The target was the SMc04008-like domain-containing protein: MDDQTRIELEAAAFRTLRAHLMEKRTDVQNIDLMNLAGFCRNCLSRWYQEAANERGIDMSKDEAREIYYGMPYDDWKAQNQTAASAEQQRDFKKSFAENVGDKG

The starting binder was a nanobody, numbered sequentially along its chain: QVQLQESGGGLVQPGGSLRLSCAASGFTSITYNMYWVRQAPEKGLEWVSTINIIYDSIYYKDSVKGRFTVSRDNAKNTLYLQMNSLKPEDAAQYYCATHFGRKDSSSYRGQGTQVTVSS

Folding the sequences together gives this model.
Amino acid sequence: MDDQTRIELEAAAFRTLRAHLMEKRTDVQNIDLMNLAGFCRNCLSRWYQEAANERGIDMSKDEAREIYYGMPYDDWKAQNQTAASAEQQRDFKKSFAENVGDKG
Amino acid sequence: QVQLQESGGGLVQPGGSLRLSCAASGFTSITYNMYWVRQAPEKGLEWVSTINIIYDSIYYKDSVKGRFTVSRDNAKNTLYLQMNSLKPEDAAQYYCATHFGRKDSSSYRGQGTQVTVSS
């Protein structure tokens, strides 16, 4: 398998993951993903941004979120996210500190 | 640079329908999304819908879901917005756009087309 084909396969897997989270499982809350797995949809957008910046492509947080979410993040949140319980918030603080820190 | 031209606006009664068109030229290969956005006189710019050409996804603001439908012409860079069951709250200047969250986002919209809903 050549490098170009390998890159295309990895990109296809990412597109499937994104579609799954954005279209099939819109019910899954970002806070629950973070508490379970240490990442959420925002992490995926940030990883895209970080990869772009490493290649000298100046990409802001908002630009990366636009690419990932396909809408303003606040609109997506209002439509798809629910208020977190106190337990979820406590777990989030721990998971966020461990997996993200100050990156946001 | 992309040139965008909206058309199809007009005056309609509540419950009526309109079909907006967005003709694009100078399209670049890096455009990920095309948007419909709107602005009422006393309000800021509001996102209405997205068609993502890379992921083959269409998204709608909840308040228009089920009433508005985005489509594309296969052979052309033409985007459509079919608006059914129009409400007074939908009255606005409508724009198509290729970018939403960029600093220079106004450079990526057309002149707009006016939708007026008499109440």
């Amino acid at each position: 398998m050549d490098d170009q084909t390998r890159i295309e396969l990895e990109a296809a897997a990412f597109r499937t993951l994104r579609a799954h989270l954005m279209e099939k499982r819109t019910d899954v809350q970002n806070i629950d993903l973070m508490n379970l797995a240490g990442f959420c949809r925002n992490c995926l957008s940030r990883w895209y941004q970080e990869a772009a910046n490493e290649r000298g492509i100046d990409m802001s947080k908002d630009e990366a979120r636009e690419i990932y979410y396909g809408m303003p993040y606040d609109d997506w949140k209002a439509q798809n996210q629910t208020a977190a319980s106190a337990e979820q918030q406590r777990d989030f603080k721990k998971s966020f500190a461990e997996n993200v820190g100050d990156k946001g | 640079q992309v040139q965008l031209q909206e058309s199809g606006g007009g005056l309609v009664q509540p419950g009526g329908s309109l079909r907006l068109s967005c003709a694009a030229s100078g399209f670049t290969s890096i455009t990920y999304n095309m948007y419909w956005v709107r602005q009422a006189p006393e309000k800021g710019l509001e996102w209405v819908s997205t068609i993502n050409i890379i992921y083959d996804s269409i998204y709608y603001k909840d308040s228009v879901k089920g009433r508005f439908t985005v489509s594309r012409d296969n052979a052309k860079n033409t985007l459509y917005l079919q608006m059914n069951s129009l409400k007074p709250e939908d009255a606005a200047q409508y724009y198509c756009a290729t970018h939403f969250g960029r600093k220079d986002s106004s450079s990526y919209r057309g002149q707009g087309t006016q939708v007026t809903v008499s109440s």

All structures and outcomes here were predicted by computation at the binding interface, not measured.

## Trial 1

Carrying Thr50Leu, Tyr55Glu and Phe100Lys, the binder was predicted to bind far worse than the starting design, which remained the baseline. Thr50 had hydrogen-bonded to the backbone of target Gly70, Tyr55 had rested against target Arg15 and Arg18, and Phe100 against target Pro72. No reliable complex emerged, so the new contacts were unknown.

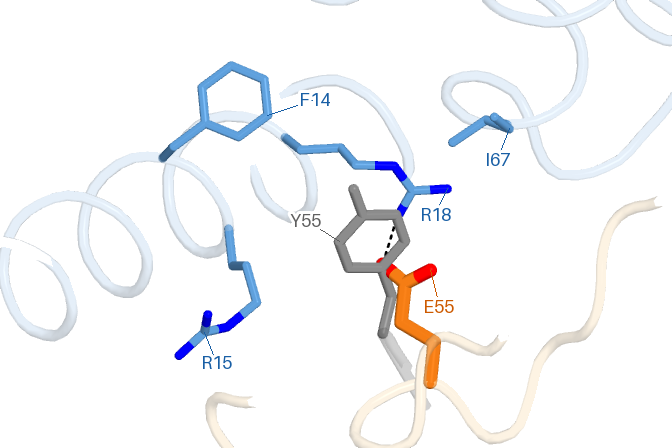
Tyr55Glu near target Arg15 and Arg18, with the old side chain gray, the new one orange and target residues blue. These views use one predicted model apiece and draw its polar contacts as dashes; a bond that most other predictions lack is treated as absent in the text.

## Trial 2

Following Tyr55His, Tyr59Ser and Gly101Pro, the modelled complex was far less stable. Tyr59, in the binder's CDR2 loop, had hydrogen-bonded to target Arg18 and Glu23 and covered Gly70 and Met71. Smaller side chains or proline's rigidity may have hurt, but the binder could not be placed reliably.

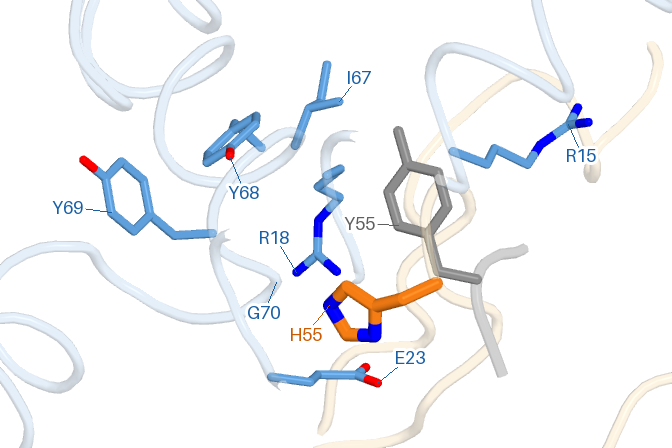
Tyr55His near target Arg15, Arg18 and Ile67.

## Trial 3

Were Tyr59Phe and Phe100Asn adopted, the target would be held far more weakly, the prediction indicated. The first removed the hydroxyl available to target Arg18 and Glu23, and the second removed the ring against target Pro72. No dependable binding arrangement was found, and either loss could have mattered.

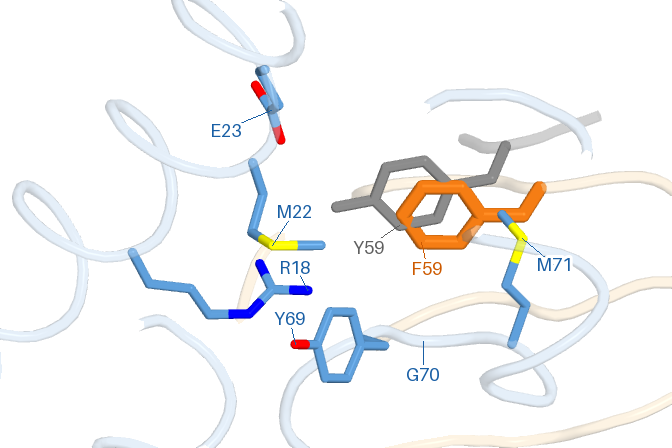
Tyr59Phe near target Arg18, Glu23 and Met71.

## Trial 4

The variant with Tyr35Arg and Gly101Tyr was predicted to bind far worse. Tyr35, in CDR1, had hydrogen-bonded to target Glu66, while Gly101 had no lasting contact. Arginine can pair with glutamate, but the model produced no trustworthy complex, leaving the cause unclear.

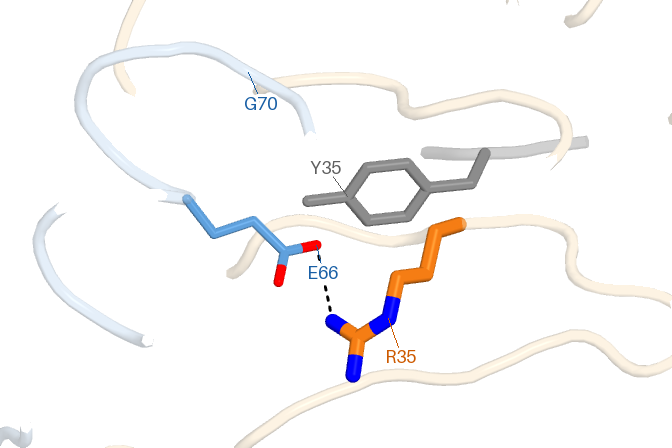
Tyr35Arg near target Glu66 and Gly70.

## Trial 5

Carrying Tyr55Phe, Ser57Asp and Tyr59Asn, the binder improved in predicted binding and became the baseline. Phe55 still lay against target Arg15 and Arg18 but also reached Phe14 and Ile67, hydrophobic partners suited to a nonpolar ring. Asp57 traded a hydrogen bond to target Glu23 for a salt bridge with Arg18, despite sitting near Glu23's negative charge.

Asn59 gave up tyrosine's hydrogen bonds for one to the backbone of target Gly70. Binder Asn52 and Ile54 also gained contacts, suggesting that CDR2 as a whole fitted better.

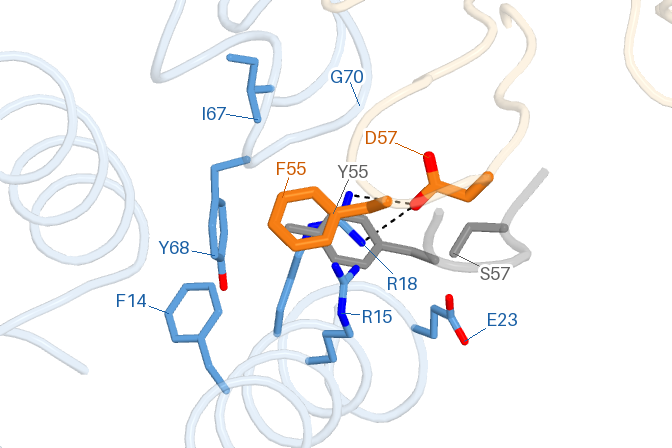
Tyr55Phe and Ser57Asp near target Phe14, Arg18, Glu23 and Ile67.

## Trial 6

Following Ile53Leu and Gly101Ala, the complex was computed to be more stable, and both mutations were kept. Neither residue at position 53 steadily touched the target, whereas Ala101 gained a backbone hydrogen bond to target Glu66. Binder Asp57 no longer sat close to target Glu23, though binder Lys61 lost its salt bridge with target Asp75. Both mutations may have acted through loop shape.

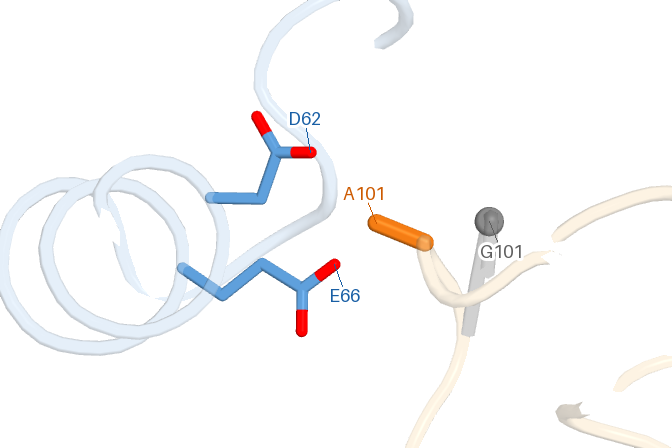
Gly101Ala near target Asp62 and Glu66.

## Trial 7

With Tyr35Ala, Ile54Val and His99Asn adopted, the target was expected to be held more tightly, and this became the baseline. Ala35 lost tyrosine's contacts with target Glu66 and Pro72. Val54 preserved a backbone hydrogen bond to target Arg15 and packing against Ile67, while position 99 stayed marginal. Binder Tyr32 and Phe100 newly settled against target Glu66, perhaps because removing a bulky ring made room.

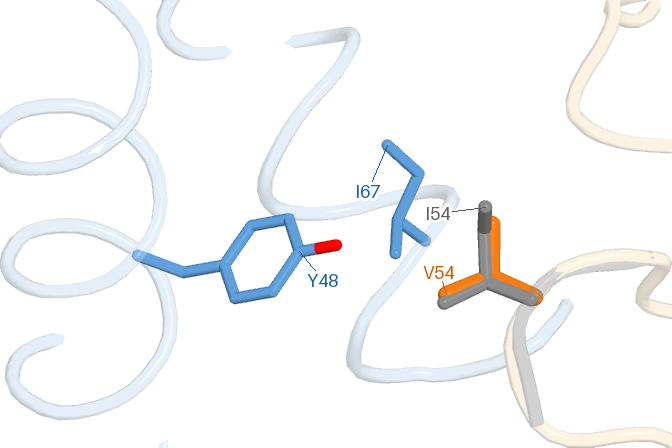
Ile54Val near target Tyr48 and Ile67.

## Trial 8

As for the variant with Val54Ile, Asn59Tyr and Asn99Pro, its predicted binding was far worse. Contacts at positions 54 and 99 were unchanged, while Tyr59 hydrogen-bonded to target Arg18 instead of Gly70. Binder Tyr32 lost its hold on target Glu66, and binder Asp57 approached target Glu23. The larger ring or the proline may have displaced the loops.

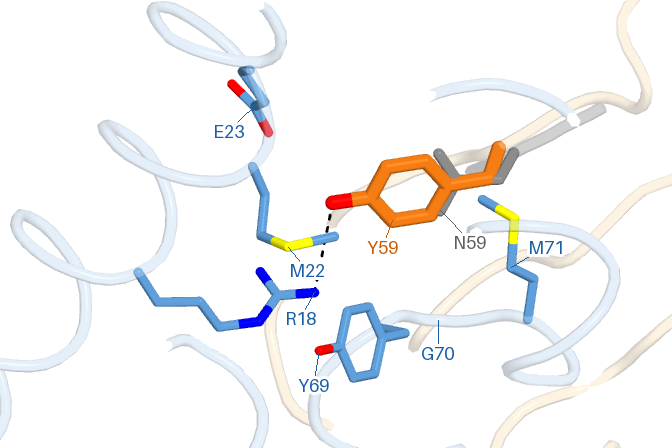
Asn59Tyr near target Arg18, Gly70 and Met71.

## Trial 9

Carrying Tyr32Arg and Arg102Tyr, the binder was severely impaired in predicted binding. Tyr32 had lain across target Glu63, Glu66 and Ile67, hydrogen-bonding to Glu66, whereas Arg32 offered only a salt bridge to Glu63. In CDR3, Tyr102 lost arginine's salt bridges to target Asp62 and Glu66. The new charge pair apparently could not replace that broad hold on an acidic helix.

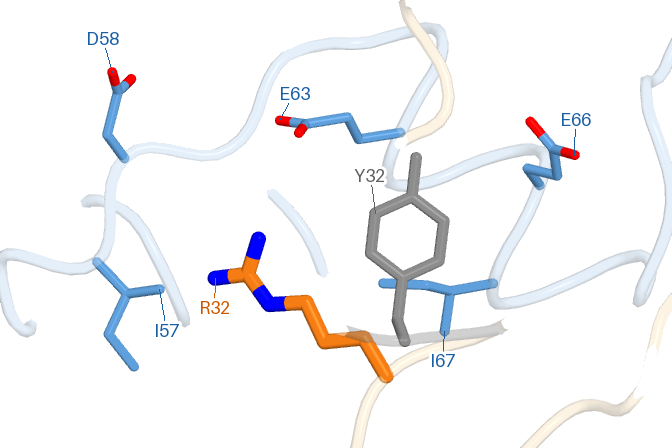
Tyr32Arg near target Glu63, Glu66 and Ile67.

## Trial 10

Following Tyr32Lys, Asp56Glu and Arg102Thr, the modelled complex was far less stable. Lys32 paired with target Glu63 and still touched Ile67, but neither it nor Thr102 engaged target Glu66. Binder Asp56 had only grazed the target, so positions 32 and 102 were the likelier causes.

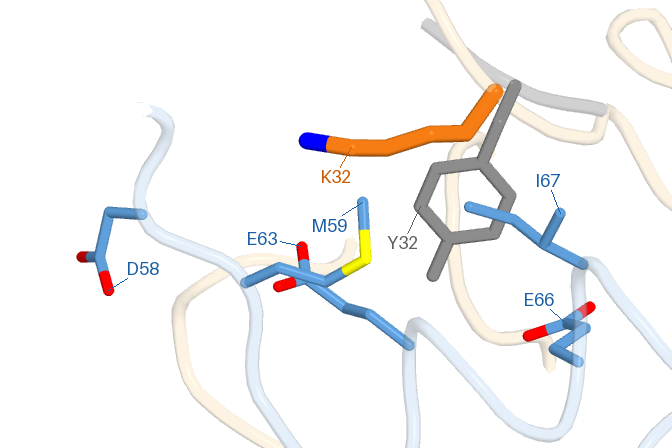
Tyr32Lys near target Glu63, Glu66 and Ile67.

## Trial 11

Were Asn59Ile and Asn99Arg adopted, the target would be held more weakly, according to the model. Ile59 rested against target Gly70 and Met71, but its nonpolar side chain could not keep the hydrogen bond. Arg99 gained a salt bridge with target Glu63, seemingly too little compensation, as the binder's framework also lost polar contacts with target Asp75 and Gln79.

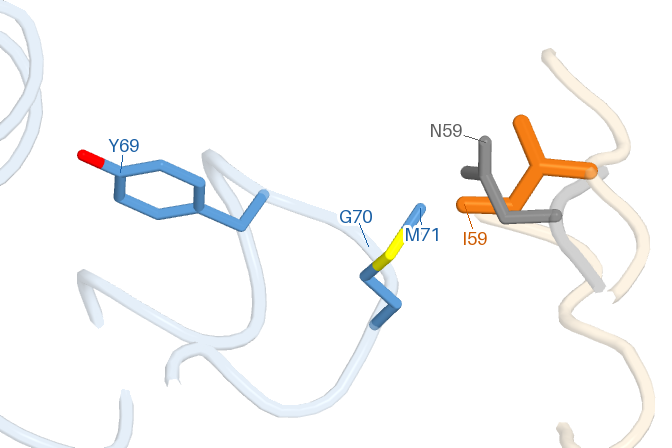
Asn59Ile near target Gly70 and Met71.

## Trial 12

The variant with Phe55Met and Asp57Thr was predicted to bind worse. Met55 retained the ring's contacts except with target Arg15, and neutral Thr57 lost the salt bridge to target Arg18. Either could have loosened CDR2 from these arginines.

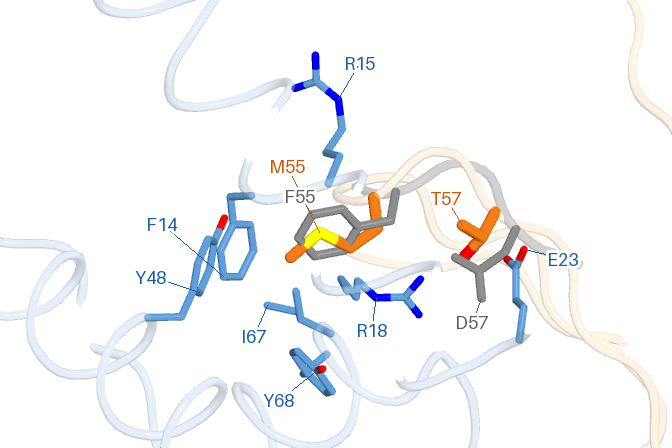
Phe55Met and Asp57Thr near target Phe14, Arg15 and Arg18.

## Trial 13

Carrying Tyr32Leu, Asp57Thr and Asn59Tyr, the binder was greatly impaired in computed binding. Leu32 touched only target Ile67, and the salt bridges from binder positions 57 and 102 to target Arg18 and Glu66 disappeared. Tyr59 hydrogen-bonded to target Arg18 and Glu23, apparently without offsetting those losses.

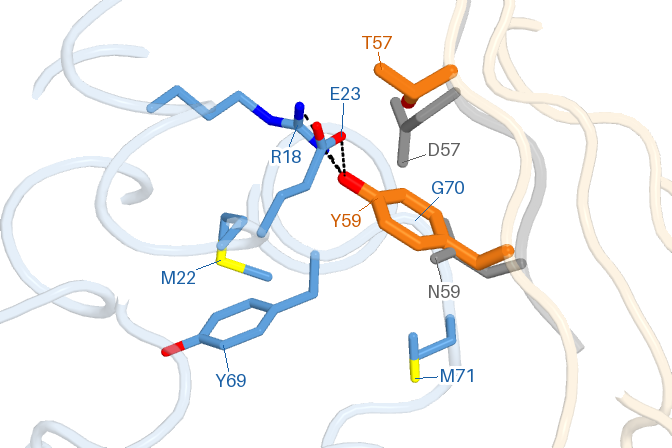
Asn59Tyr and Asp57Thr near target Arg18, Glu23 and Gly70.

## Trial 14

Following Asn52Gln, Asp57Gln and Arg102Lys, the predicted complex was far less stable. Gln52 kept a hydrogen bond to the backbone of target Ile67 but left Gly70, and Gln57 replaced its salt bridge with hydrogen bonds. Lys102 switched from target Asp62 and Glu66 to Glu63, while binder Tyr32 lost both its glutamate partners. Even these conservative mutations rearranged the contacts.

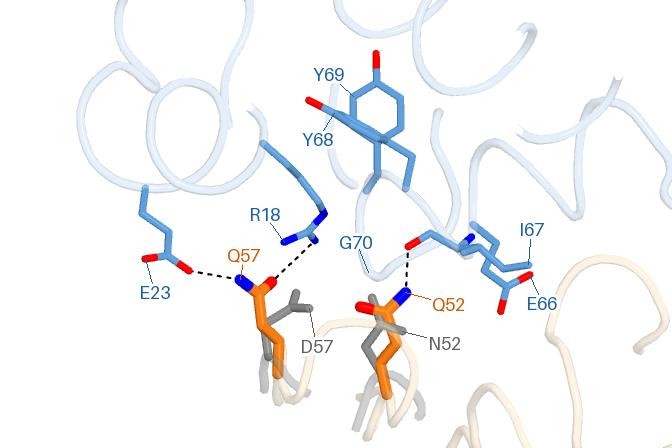
Asn52Gln and Asp57Gln near target Arg18, Ile67 and Gly70.

## Trial 15

With Tyr32Trp, Thr50Gln and Phe100Val, the target was expected to be held about equally tightly, and the baseline stood. Trp32 kept a ring against target Glu63 and Ile67 but lost Glu66, and Val100 gave up phenylalanine's packing. Gln50 hydrogen-bonded to the backbone of target Gly70, while binder Asn33 and the Val100 backbone bonded to target Glu66. Gains and losses may have cancelled.

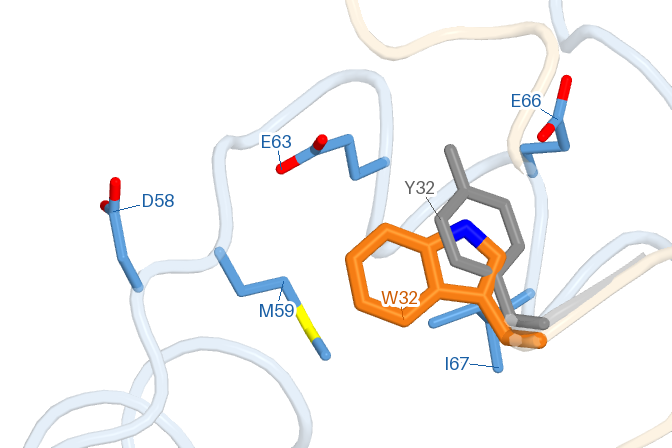
Tyr32Trp near target Glu63, Glu66 and Ile67.

## Trial 16

For the variant with Asn52Trp, Val54Phe and Asp57Tyr, predicted binding was far worse. The original compact residues had fitted against target Arg15, Arg18, Ile67 and Gly70. Three large aromatic side chains plausibly overcrowded CDR2, although there was no reliable structure to confirm it.

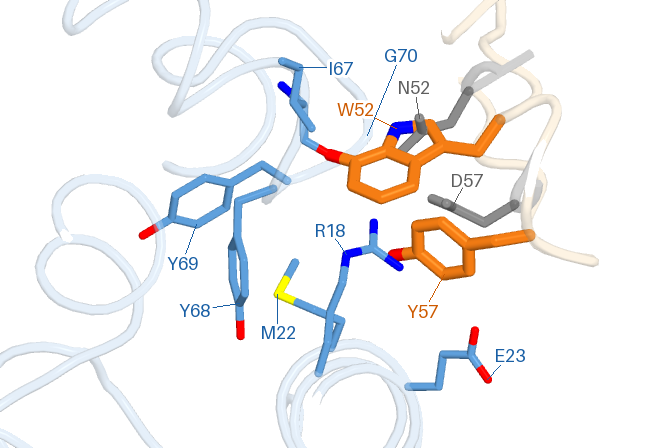
Asn52Trp and Asp57Tyr near target Arg18, Ile67 and Gly70.

## Trial 17

Carrying Tyr32Arg, Asn59Ser and Arg102Asp, the binder was sharply impaired in modelled binding. Arg32 paired with target Glu63 but missed Glu66, and Ser59 kept the bond to target Gly70 but lost Met71. Asp102 made no lasting contact, as might be expected of a negative charge replacing the partner of target Asp62 and Glu66.

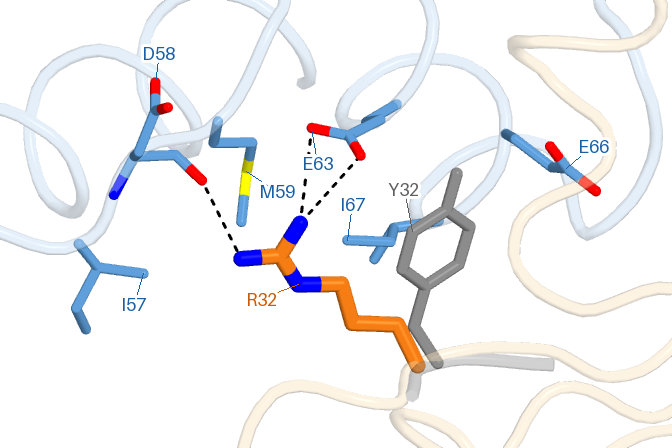
Tyr32Arg near target Glu63, Glu66 and Ile67.

## Trial 18

Following Tyr32Arg, Val54Gln and Asp104His, the computed complex was far less stable. Arg32 had no steady partner, and binder Arg102 lost its salt bridge to target Glu66. Gln54 bonded to target Tyr48 instead of Arg15. His104 removed a negative charge near target Glu63, but any relief seemed outweighed.

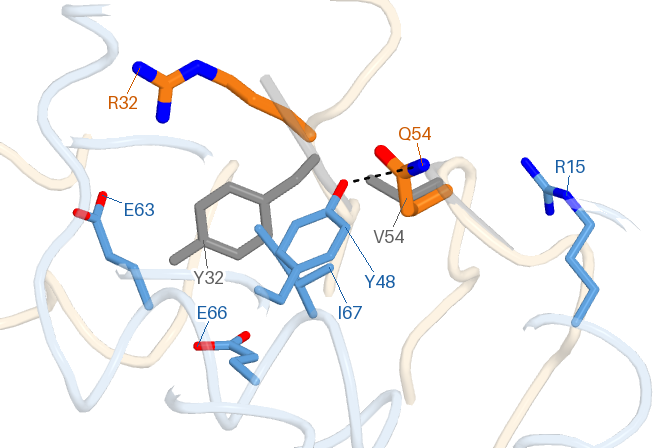
Val54Gln and Tyr32Arg near target Tyr48, Glu66 and Ile67.

## Trial 19

Were Thr31Pro, Tyr32Leu and Asp57Thr adopted, the predicted hold on the target would be far weaker. Position 31 had no steady contact before or after. Leu32 merely brushed target Ile67, and Thr57 lost the salt bridge to target Arg18, probably weakening both CDR1 and CDR2 attachment.

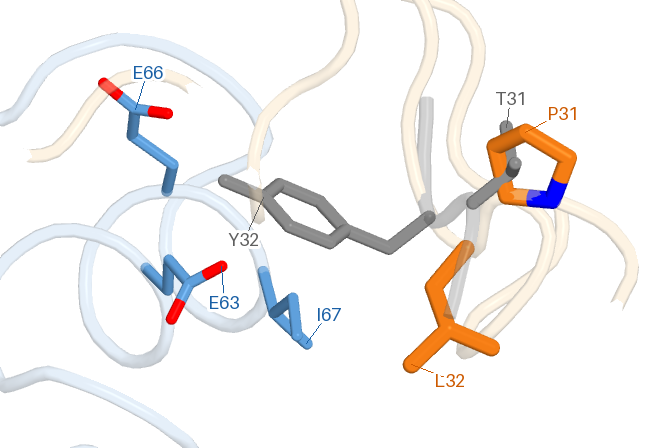
Tyr32Leu and Thr31Pro near target Glu63, Glu66 and Ile67.

## The final design

The best design came from trial 7 and was predicted to bind far better than the start. It carried Tyr35Ala, Ile53Leu, Ile54Val, Tyr55Phe, Ser57Asp, Tyr59Asn, His99Asn and Gly101Ala.

Its sequence was: QVQLQESGGGLVQPGGSLRLSCAASGFTSITYNMAWVRQAPEKGLEWVSTINLVFDDINYKDSVKGRFTVSRDNAKNTLYLQMNSLKPEDAAQYYCATNFARKDSSSYRGQGTQVTVSS

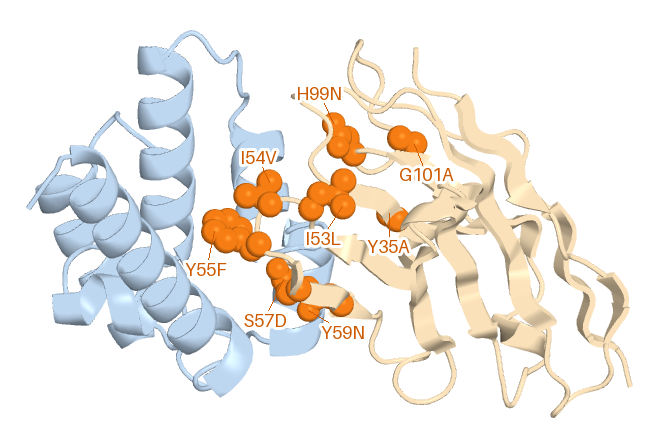
The final complex, with the target pale blue, the binder pale orange and side chains differing from the start as orange spheres.

Because mutations always came in groups, the preferences of single positions are inferences. Along the target's acidic helix, from Asp62 to Ile67, the predictions favored an aromatic residue at binder position 32 and arginine at 102. In CDR2 they favored Phe55 against target Phe14 and Ile67, Asp57 opposite target Arg18, and compact Asn52, Val54 and Asn59, with the asparagines bonding to the target's backbone. Binder Trp47 and Phe100 covered target Met71 and Pro72, while binder Lys61 and Asp62 reached target Asp75 and Gln79.

The predictions disfavored combinations that put a basic or aliphatic residue at binder position 32, removed the charge at 57 or 102, or crowded CDR2 with large rings. No design that gained a salt bridge to target Glu63 at the expense of established contacts improved on the baseline.